# Designing a minibinder for a bacterial MaoC-like domain-containing protein

The target, a bacterial MaoC-like domain-containing protein: MEKPYSTEIENIEDLDKYLGKEIGISKWFNMSQDKVNEFAELTEDKQWIHIDQEKAAKYSPYKKTIAHGFHVLSYASQVVFQTLKINNIALAVNYGLEKVRFPNATPAESKFRGRVSLIKIEKVTGGAKYTFKIIFEVDGEIKPVCVAETISLIYSLPS

The starting design, an 86-residue minibinder: HPPLNEDQQHAKDWVDLRLAQMADDGTDPAVVQEIEDAVLDGINAGKSGSDIMDAVEQIMDDNGLDVDAPYQFSKRDLEWLREILN

Predicted starting complex, target first:
Amino acid sequence: MEKPYSTEIENIEDLDKYLGKEIGISKWFNMSQDKVNEFAELTEDKQWIHIDQEKAAKYSPYKKTIAHGFHVLSYASQVVFQTLKINNIALAVNYGLEKVRFPNATPAESKFRGRVSLIKIEKVTGGAKYTFKIIFEVDGEIKPVCVAETISLIYSLPS
Amino acid sequence: HPPLNEDQQHAKDWVDLRLAQMADDGTDPAVVQEIEDAVLDGINAGKSGSDIMDAVEQIMDDNGLDVDAPYQFSKRDLEWLREILN
Repeated sequence: MEKPYSTEIENIEDLDKYLGKEIGISKWFNMSQDKVNEFAELTEDKQWIHIDQEKAAKYSPYKKTIAHGFHVLSYASQVVFQTLKINNIALAVNYGLEKVRFPNATPAESKFRGRVSLIKIEKVTGGAKYTFKIIFEVDGEIKPVCVAETISLIYSLPS
Repeated sequence: HPPLNEDQQHAKDWVDLRLAQMADDGTDPAVVQEIEDAVLDGINAGKSGSDIMDAVEQIMDDNGLDVDAPYQFSKRDLEWLREILN
């Protein structure tokens, strides 16, 4: 079982040498039924597959309720924060997403985590756009539950 | 056509979801249609879940589709579909 790890760099330019490489693995998060219910209330998406444990026990291939896909995706920023530490930046913002897919569901009461790779760099004045590929995995499952390409816009501190 | 019963409707809903993912990921539309037809025609003909899903697995094998690859039917999907459609 692979342990969580992070990449620490001093300046954003140092990240360029990691292009095409995995840079970290986040800790495990718990997707409790309580968290799924809270997300359902917050987003007003109370479909039975998320909140009706009795019906899901029969009519879900997981025999459990499942988390909302966007709930899993919402961990992307925390996953990047845990896996990449940059000492000298002025500002980092979520710029956008390229592609997101949900190949499999995240059953309630499972553990999940994100595996982060750097796949693209686009230089801009004063910084760069970094596209990270995040593979969300569930403990004990082969198929990923979310594959997301996130774009961070990071500005360096002035020299 | 007569409406699907509750078990059949839930099974079909899950099949339709997986087929949509396969199509979006580039599976040949003819193969997607063949699987869809095998499921619906099998239900309408009163075939058992085992017979229906044997046909689906054969179509997947004939076309080189990997059961546990991303965006494909999982072993868990196929086992559950056999159970719910019996």

The site combines a helical patch on the target (Trp48, Lys58, Tyr59), the loop from Ser60 to Lys63, and a strand and loops carrying Arg101, Pro103, Glu141 and Lys143. The starting binder covers it with helix 1, helix 4 and the loop leading into helix 4.

All structures here are computed, as is every judgment that an edit strengthens, weakens or preserves binding; nothing is measured. Each candidate is built from the best design so far and compared with it.

## D7S + I84T

The predicted effect of D7S + I84T on binding is unfavorable. In helix 1, binder Asp7 forms a salt bridge with target Lys58 and a hydrogen bond to target Tyr59, while Ile84 in helix 4 rests against the same residues. Serine, short and uncharged, only grazes Tyr59, and the smaller, more polar threonine makes no lasting contact. Hydrogen bonds gained elsewhere apparently do not compensate, though either edit could be responsible. The starting design stays.

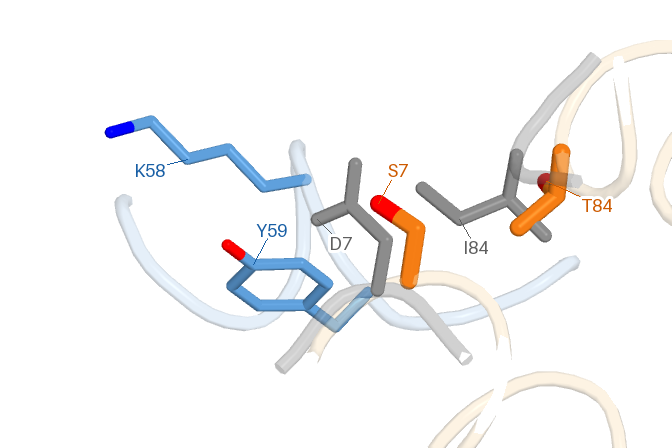
D7S + I84T beside target Lys58 and Tyr59, with old side chains in gray, new ones in orange and target residues in blue. The close-ups each come from a single predicted structure, whose polar contacts are dashed; the discussion ignores those that don't recur across predictions.

## R18L

With R18L, predicted affinity for the target worsens. Binder Arg18, in helix 1, lies close to target Lys143, so removing its positive charge might seem helpful. The leucine candidate, however, cannot be placed on the target with confidence, leaving no reliable contacts to explain the result. Arginine is retained.

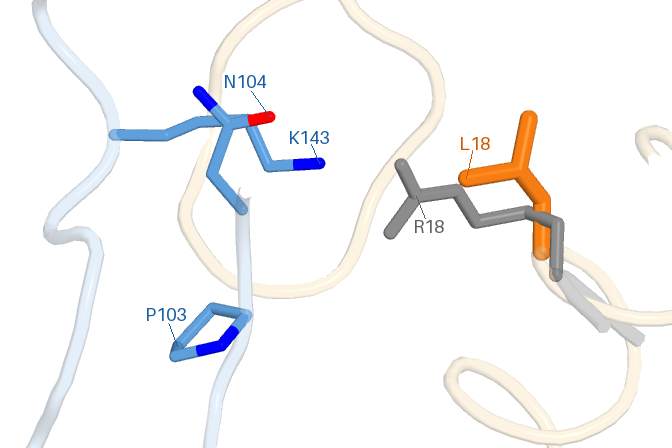
R18L with target Pro103, Asn104 and Lys143.

## R18Y

Introduced into the binder, R18Y leaves computed affinity about the same. Tyrosine also removes the like charge near target Lys143, and it makes only a glancing contact with target Tyr62. The charge at position 18 therefore seems neither essential nor a major liability. Arginine and tyrosine may share a reach or polar tip that leucine lacks. The edit is not adopted.

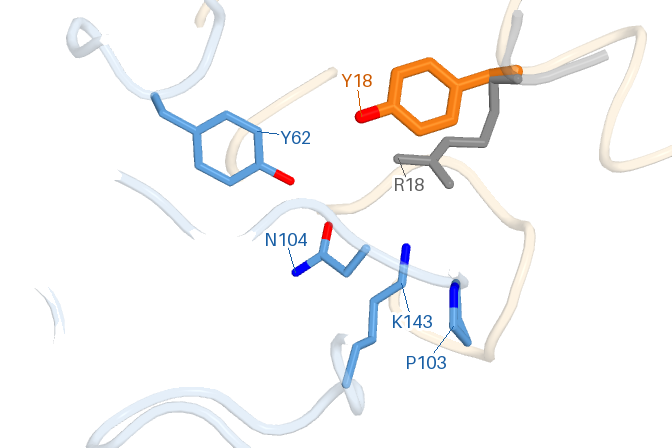
R18Y with target Tyr62, Pro103, Asn104 and Lys143.

## D7N + D68F

The D7N + D68F candidate is predicted to bind more weakly than the best design so far. Asparagine keeps roughly the shape of binder Asp7 without its charge, and the salt bridge to target Lys58 and hydrogen bond to target Tyr59 fade to slight contact. In the binder's loop, Asp68 brushes target Lys143, whereas phenylalanine finds no steady partner. Both replacements of Asp7 point toward a role for its carboxylate, but each comes with another edit. The starting design remains.

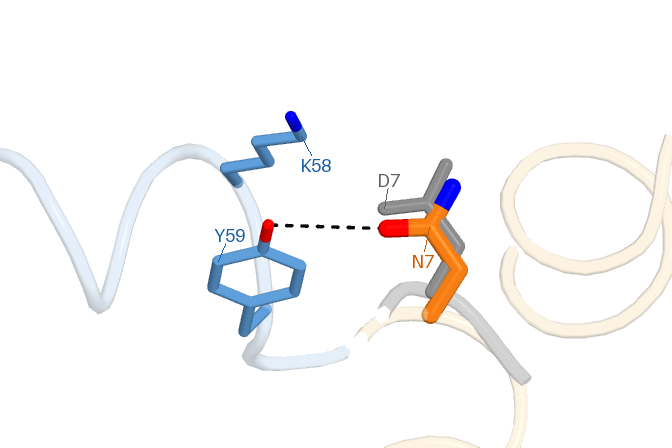
D7N beside target Lys58 and Tyr59.

## H10Y + Q72G

According to the model, H10Y + Q72G probably enhances recognition of the target. Binder His10, in helix 1, lies against target Trp48 and Tyr59. Tyrosine keeps these contacts and extends to target Lys55, adding packing and a hydrogen bond. A larger ring with a polar tip plausibly suits a patch of aromatics bordered by lysine.

In the binder's loop, Gln72 makes a backbone hydrogen bond to target Lys143, which glycine only skims in this model. The tyrosine is the likelier source of the gain, although it is not tested alone. Both edits are carried forward.

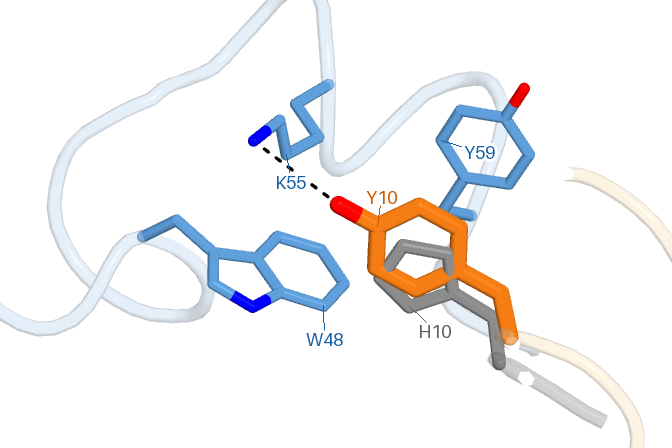
H10Y with target Trp48, Lys55 and Tyr59.

## D61E

D61E has essentially no predicted effect on binding. Binder position 61 is in helix 3, and neither aspartate nor glutamate makes steady contact with the target. Lengthening a side chain while keeping its charge is expected to matter little away from the interface. Asp61 stays.

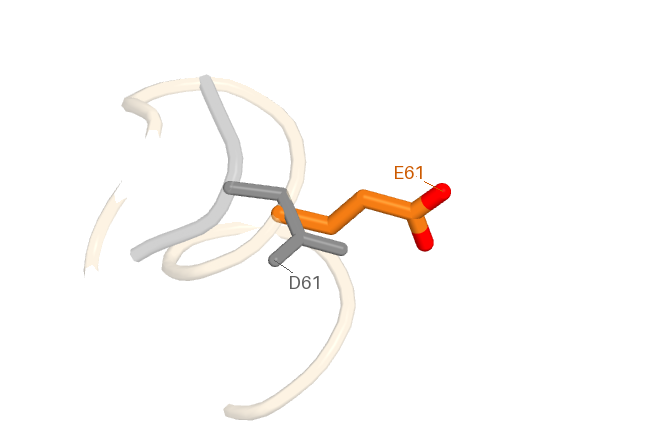
D61E, with no target residue close enough to be drawn.

## D25E + N44Y + D66E

With D25E + N44Y + D66E, predicted affinity improves. Binder Asp25, in helix 1, has no steady partner, but glutamate forms salt bridges with Lys99 and Arg101 on a target strand. The extra methylene apparently brings the carboxylate within reach, so the same swap made at position 61 here finds partners.

Binder positions 44 (helix 2) and 66 (loop) make no stable target contact before or after. Elsewhere, binder Asp24 pairs with target Arg101 and binder Asp68 settles against target Ile142. Glu25 offers the most direct explanation, though its share is not isolated. All three edits enter the best design so far.

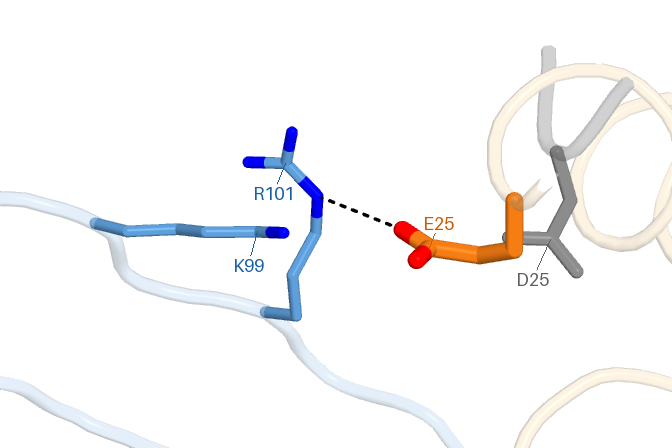
D25E with target Lys99 and Arg101.

## Q21M + S74R

Introduced together, Q21M + S74R severely compromise computed affinity. Binder Gln21, in helix 1, lightly touches target Phe102 and Pro103, and methionine loses that contact. In the binder's loop, Ser74 only grazes target Lys143, whereas arginine lies against target Tyr62 and hydrogen-bonds to it and to Asn104.

Meanwhile, binder Trp14 and Arg18 lose their packing and hydrogen bond, respectively, with Tyr62. The bulky new arginine may displace helix 1 from this residue, so new contacts need to be weighed against those they cost. Neither edit is kept.

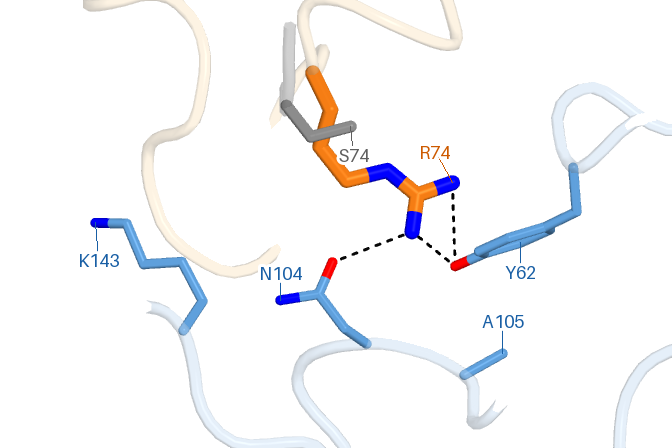
S74R with target Tyr62, Asn104, Ala105 and Lys143.

## D13S

The D13S candidate is predicted to be a stronger binder than the best design so far. Position 13, in binder helix 1, has no steady target contact with either side chain. Elsewhere, binder Gln21 gains a hydrogen bond to the backbone of target Pro103, while binder Glu6 loses its hydrogen bond to target Tyr59 and binder Asp24 its salt bridge to target Arg101. A small shift of helix 1 is possible, but the contacts do not clearly explain the gain. D13S is carried forward.

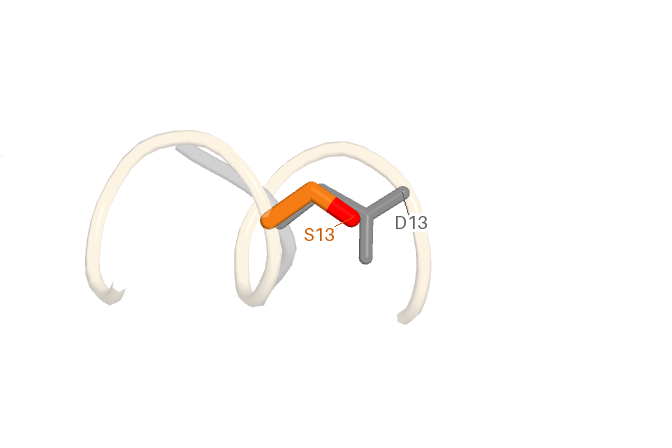
D13S, with no target residue near enough to be shown.

## A69L

In the model, A69L probably impairs recognition of the target. At this position in the binder's loop, alanine and leucine both make only marginal contact with target Lys143, so the added bulk brings no new packing. Binder Gln21 also loses its hydrogen bond to the backbone of target Pro103, which may reflect an indirect disturbance. Ala69 stays.

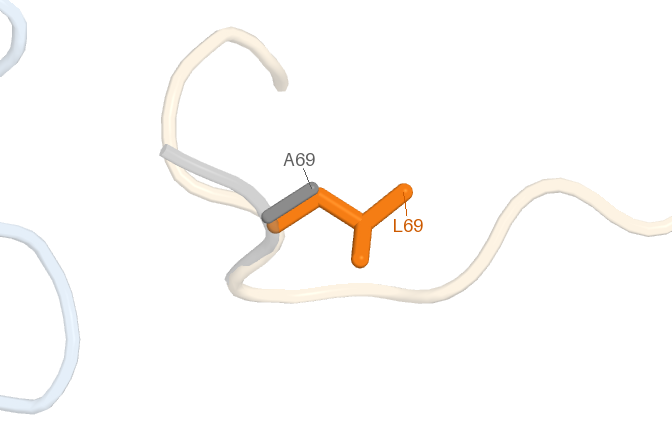
A69L, with no target residue close enough to appear.

## Q21N + D68G

The computed effect of Q21N + D68G on binding is unfavorable. Asparagine keeps the amide of binder Gln21 but is shorter, and the hydrogen bond to the backbone of target Pro103 gives way to light contact with Phe102 and Pro103. Glycine removes the side chain with which binder Asp68 rests on target Ile142, and may also loosen the loop. Either loss could account for the result, and the candidate is set aside.

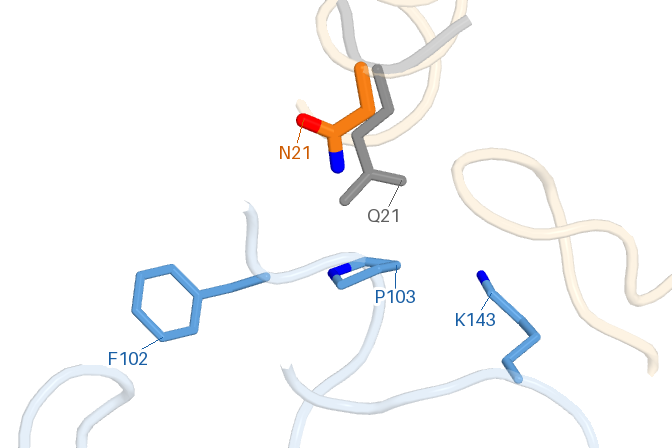
Q21N with target Phe102, Pro103 and Lys143.

## D68E + Y71F + E83Q

With D68E + Y71F + E83Q, predicted affinity falls sharply. Glutamate at binder position 68 only brushes target Ile142 and Lys143, losing aspartate's packing on Ile142. Further along the loop, phenylalanine preserves the contacts of binder Tyr71 with target Arg101 and Pro103. In helix 4, glutamine reduces the salt bridge between binder Glu83 and target Lys63 to a hydrogen bond.

Binder Glu25 also releases target Lys99, and binder Pro70 leaves target Pro144. These conservative edits may add up to a widely loosened interface, but their effects cannot be separated. None is kept.

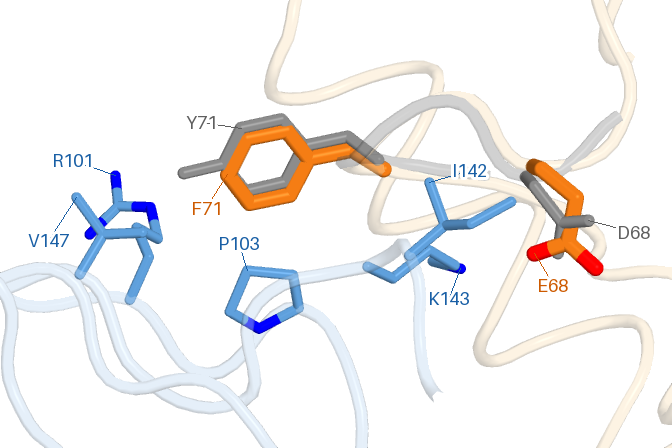
Y71F and D68E with target Arg101, Pro103, Ile142, Lys143 and Val147.

## R76Y

Introduced alone, R76Y greatly reduces computed affinity. Binder Arg76, in helix 4, lies along target Pro61 and Tyr62 and forms a salt bridge with target Glu141. Tyrosine still contacts Tyr62 and hydrogen-bonds to Glu141, but gives up the charge pairing and the Pro61 contact. Binder Trp14 also comes away from target Ser60 and Tyr62. Arginine's flexible stem and positive tip seem to suit this spot in a way a neutral ring cannot. Arg76 is retained.

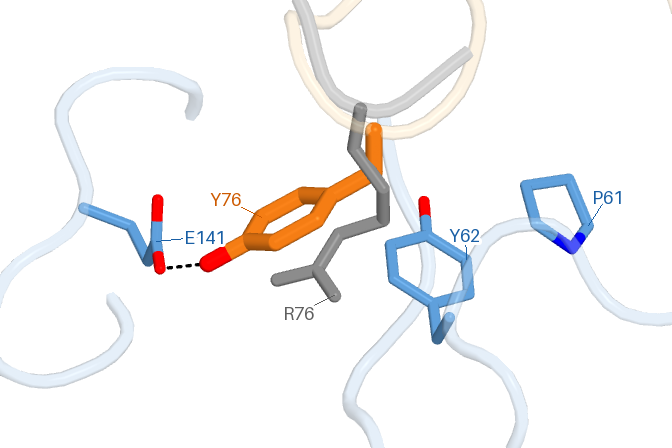
R76Y with target Pro61, Tyr62 and Glu141.

## R18I + E25D + R76P

The R18I + E25D + R76P candidate is predicted to bind far more weakly than the best design so far. Binder Arg18 now hydrogen-bonds to target Tyr62, whereas isoleucine has no steady contact. Shortening binder Glu25 to aspartate removes the salt bridges to target Lys99 and Arg101, consistent with a need for reach.

Proline at binder position 76 keeps contact with target Tyr62 but loses Pro61 and Glu141, and may distort helix 4. Binder Trp14 again loses much of its hold. Any of the edits could contribute, and all are discarded.

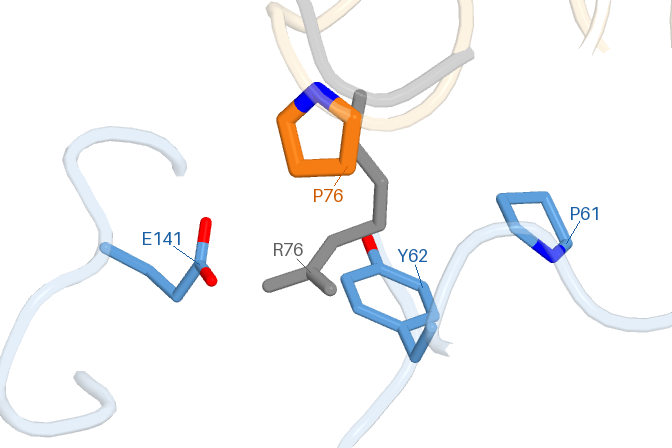
R76P with target Pro61, Tyr62 and Glu141.

## Y10L + Q21L + P70Y

The model suggests that Y10L + Q21L + P70Y strongly impairs recognition of the target. Leucine at binder position 10 retains target Tyr59 but loses tyrosine's contacts with Trp48 and Lys55. Leucine at position 21 has no amide to bond with the backbone of target Pro103. In the binder's loop, tyrosine rests on target Pro144 as Pro70 does.

Binder Glu6, Asp7 and Trp14 also lose interactions with target Tyr59, suggesting that helix 1 sits less well, although no single edit can be blamed. The candidate is not adopted.

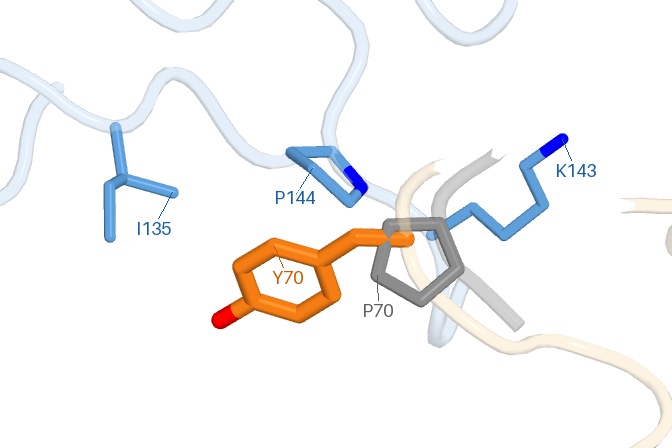
P70Y with target Ile135, Lys143 and Pro144.

## The final design

The best design overall carries H10Y + D13S + D25E + N44Y + D66E + Q72G. It is predicted to bind far better than the starting design, with a confidently modelled interface in which binder Gly72 makes the backbone hydrogen bond to target Lys143 first seen with glutamine.

Its sequence: HPPLNEDQQYAKSWVDLRLAQMADEGTDPAVVQEIEDAVLDGIYAGKSGSDIMDAVEQIMDDNGLEVDAPYGFSKRDLEWLREILN

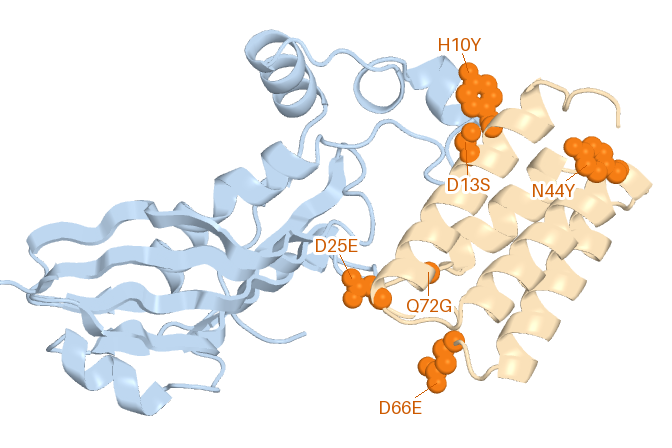
The final complex, with the target in pale blue, the binder in pale orange and side chains that differ from the start as orange spheres.

## What this target wants from a binder

The predictions favor aromatic cover for the target surface around Trp48 and from Tyr59 to Tyr62. Binder Tyr10 supplies a ring and a hydroxyl that reaches target Lys55. Binder Trp14 and Trp80 pack here too, though neither is varied, and Asp7 and Ile84 flank target Tyr59.

They also favor complementary charges with enough reach. The clearest case is binder Arg76 facing target Glu141. Support for binder Glu25 facing target Lys99 and Arg101, Glu83 facing target Lys63, and the Gln21 amide at the backbone of target Pro103 comes from combined edits. In the binder's loop, Asp68, Pro70 and Tyr71 complete the interface, while away from it serine is favored over aspartate at position 13.

The models argue against replacing binder Arg76, putting branched aliphatic residues at position 18 or enlarging Ala69 to leucine. More tentatively, they discourage shortening or neutralizing the polar contacts, and adding bulk that draws binder Trp14 away from target Tyr62.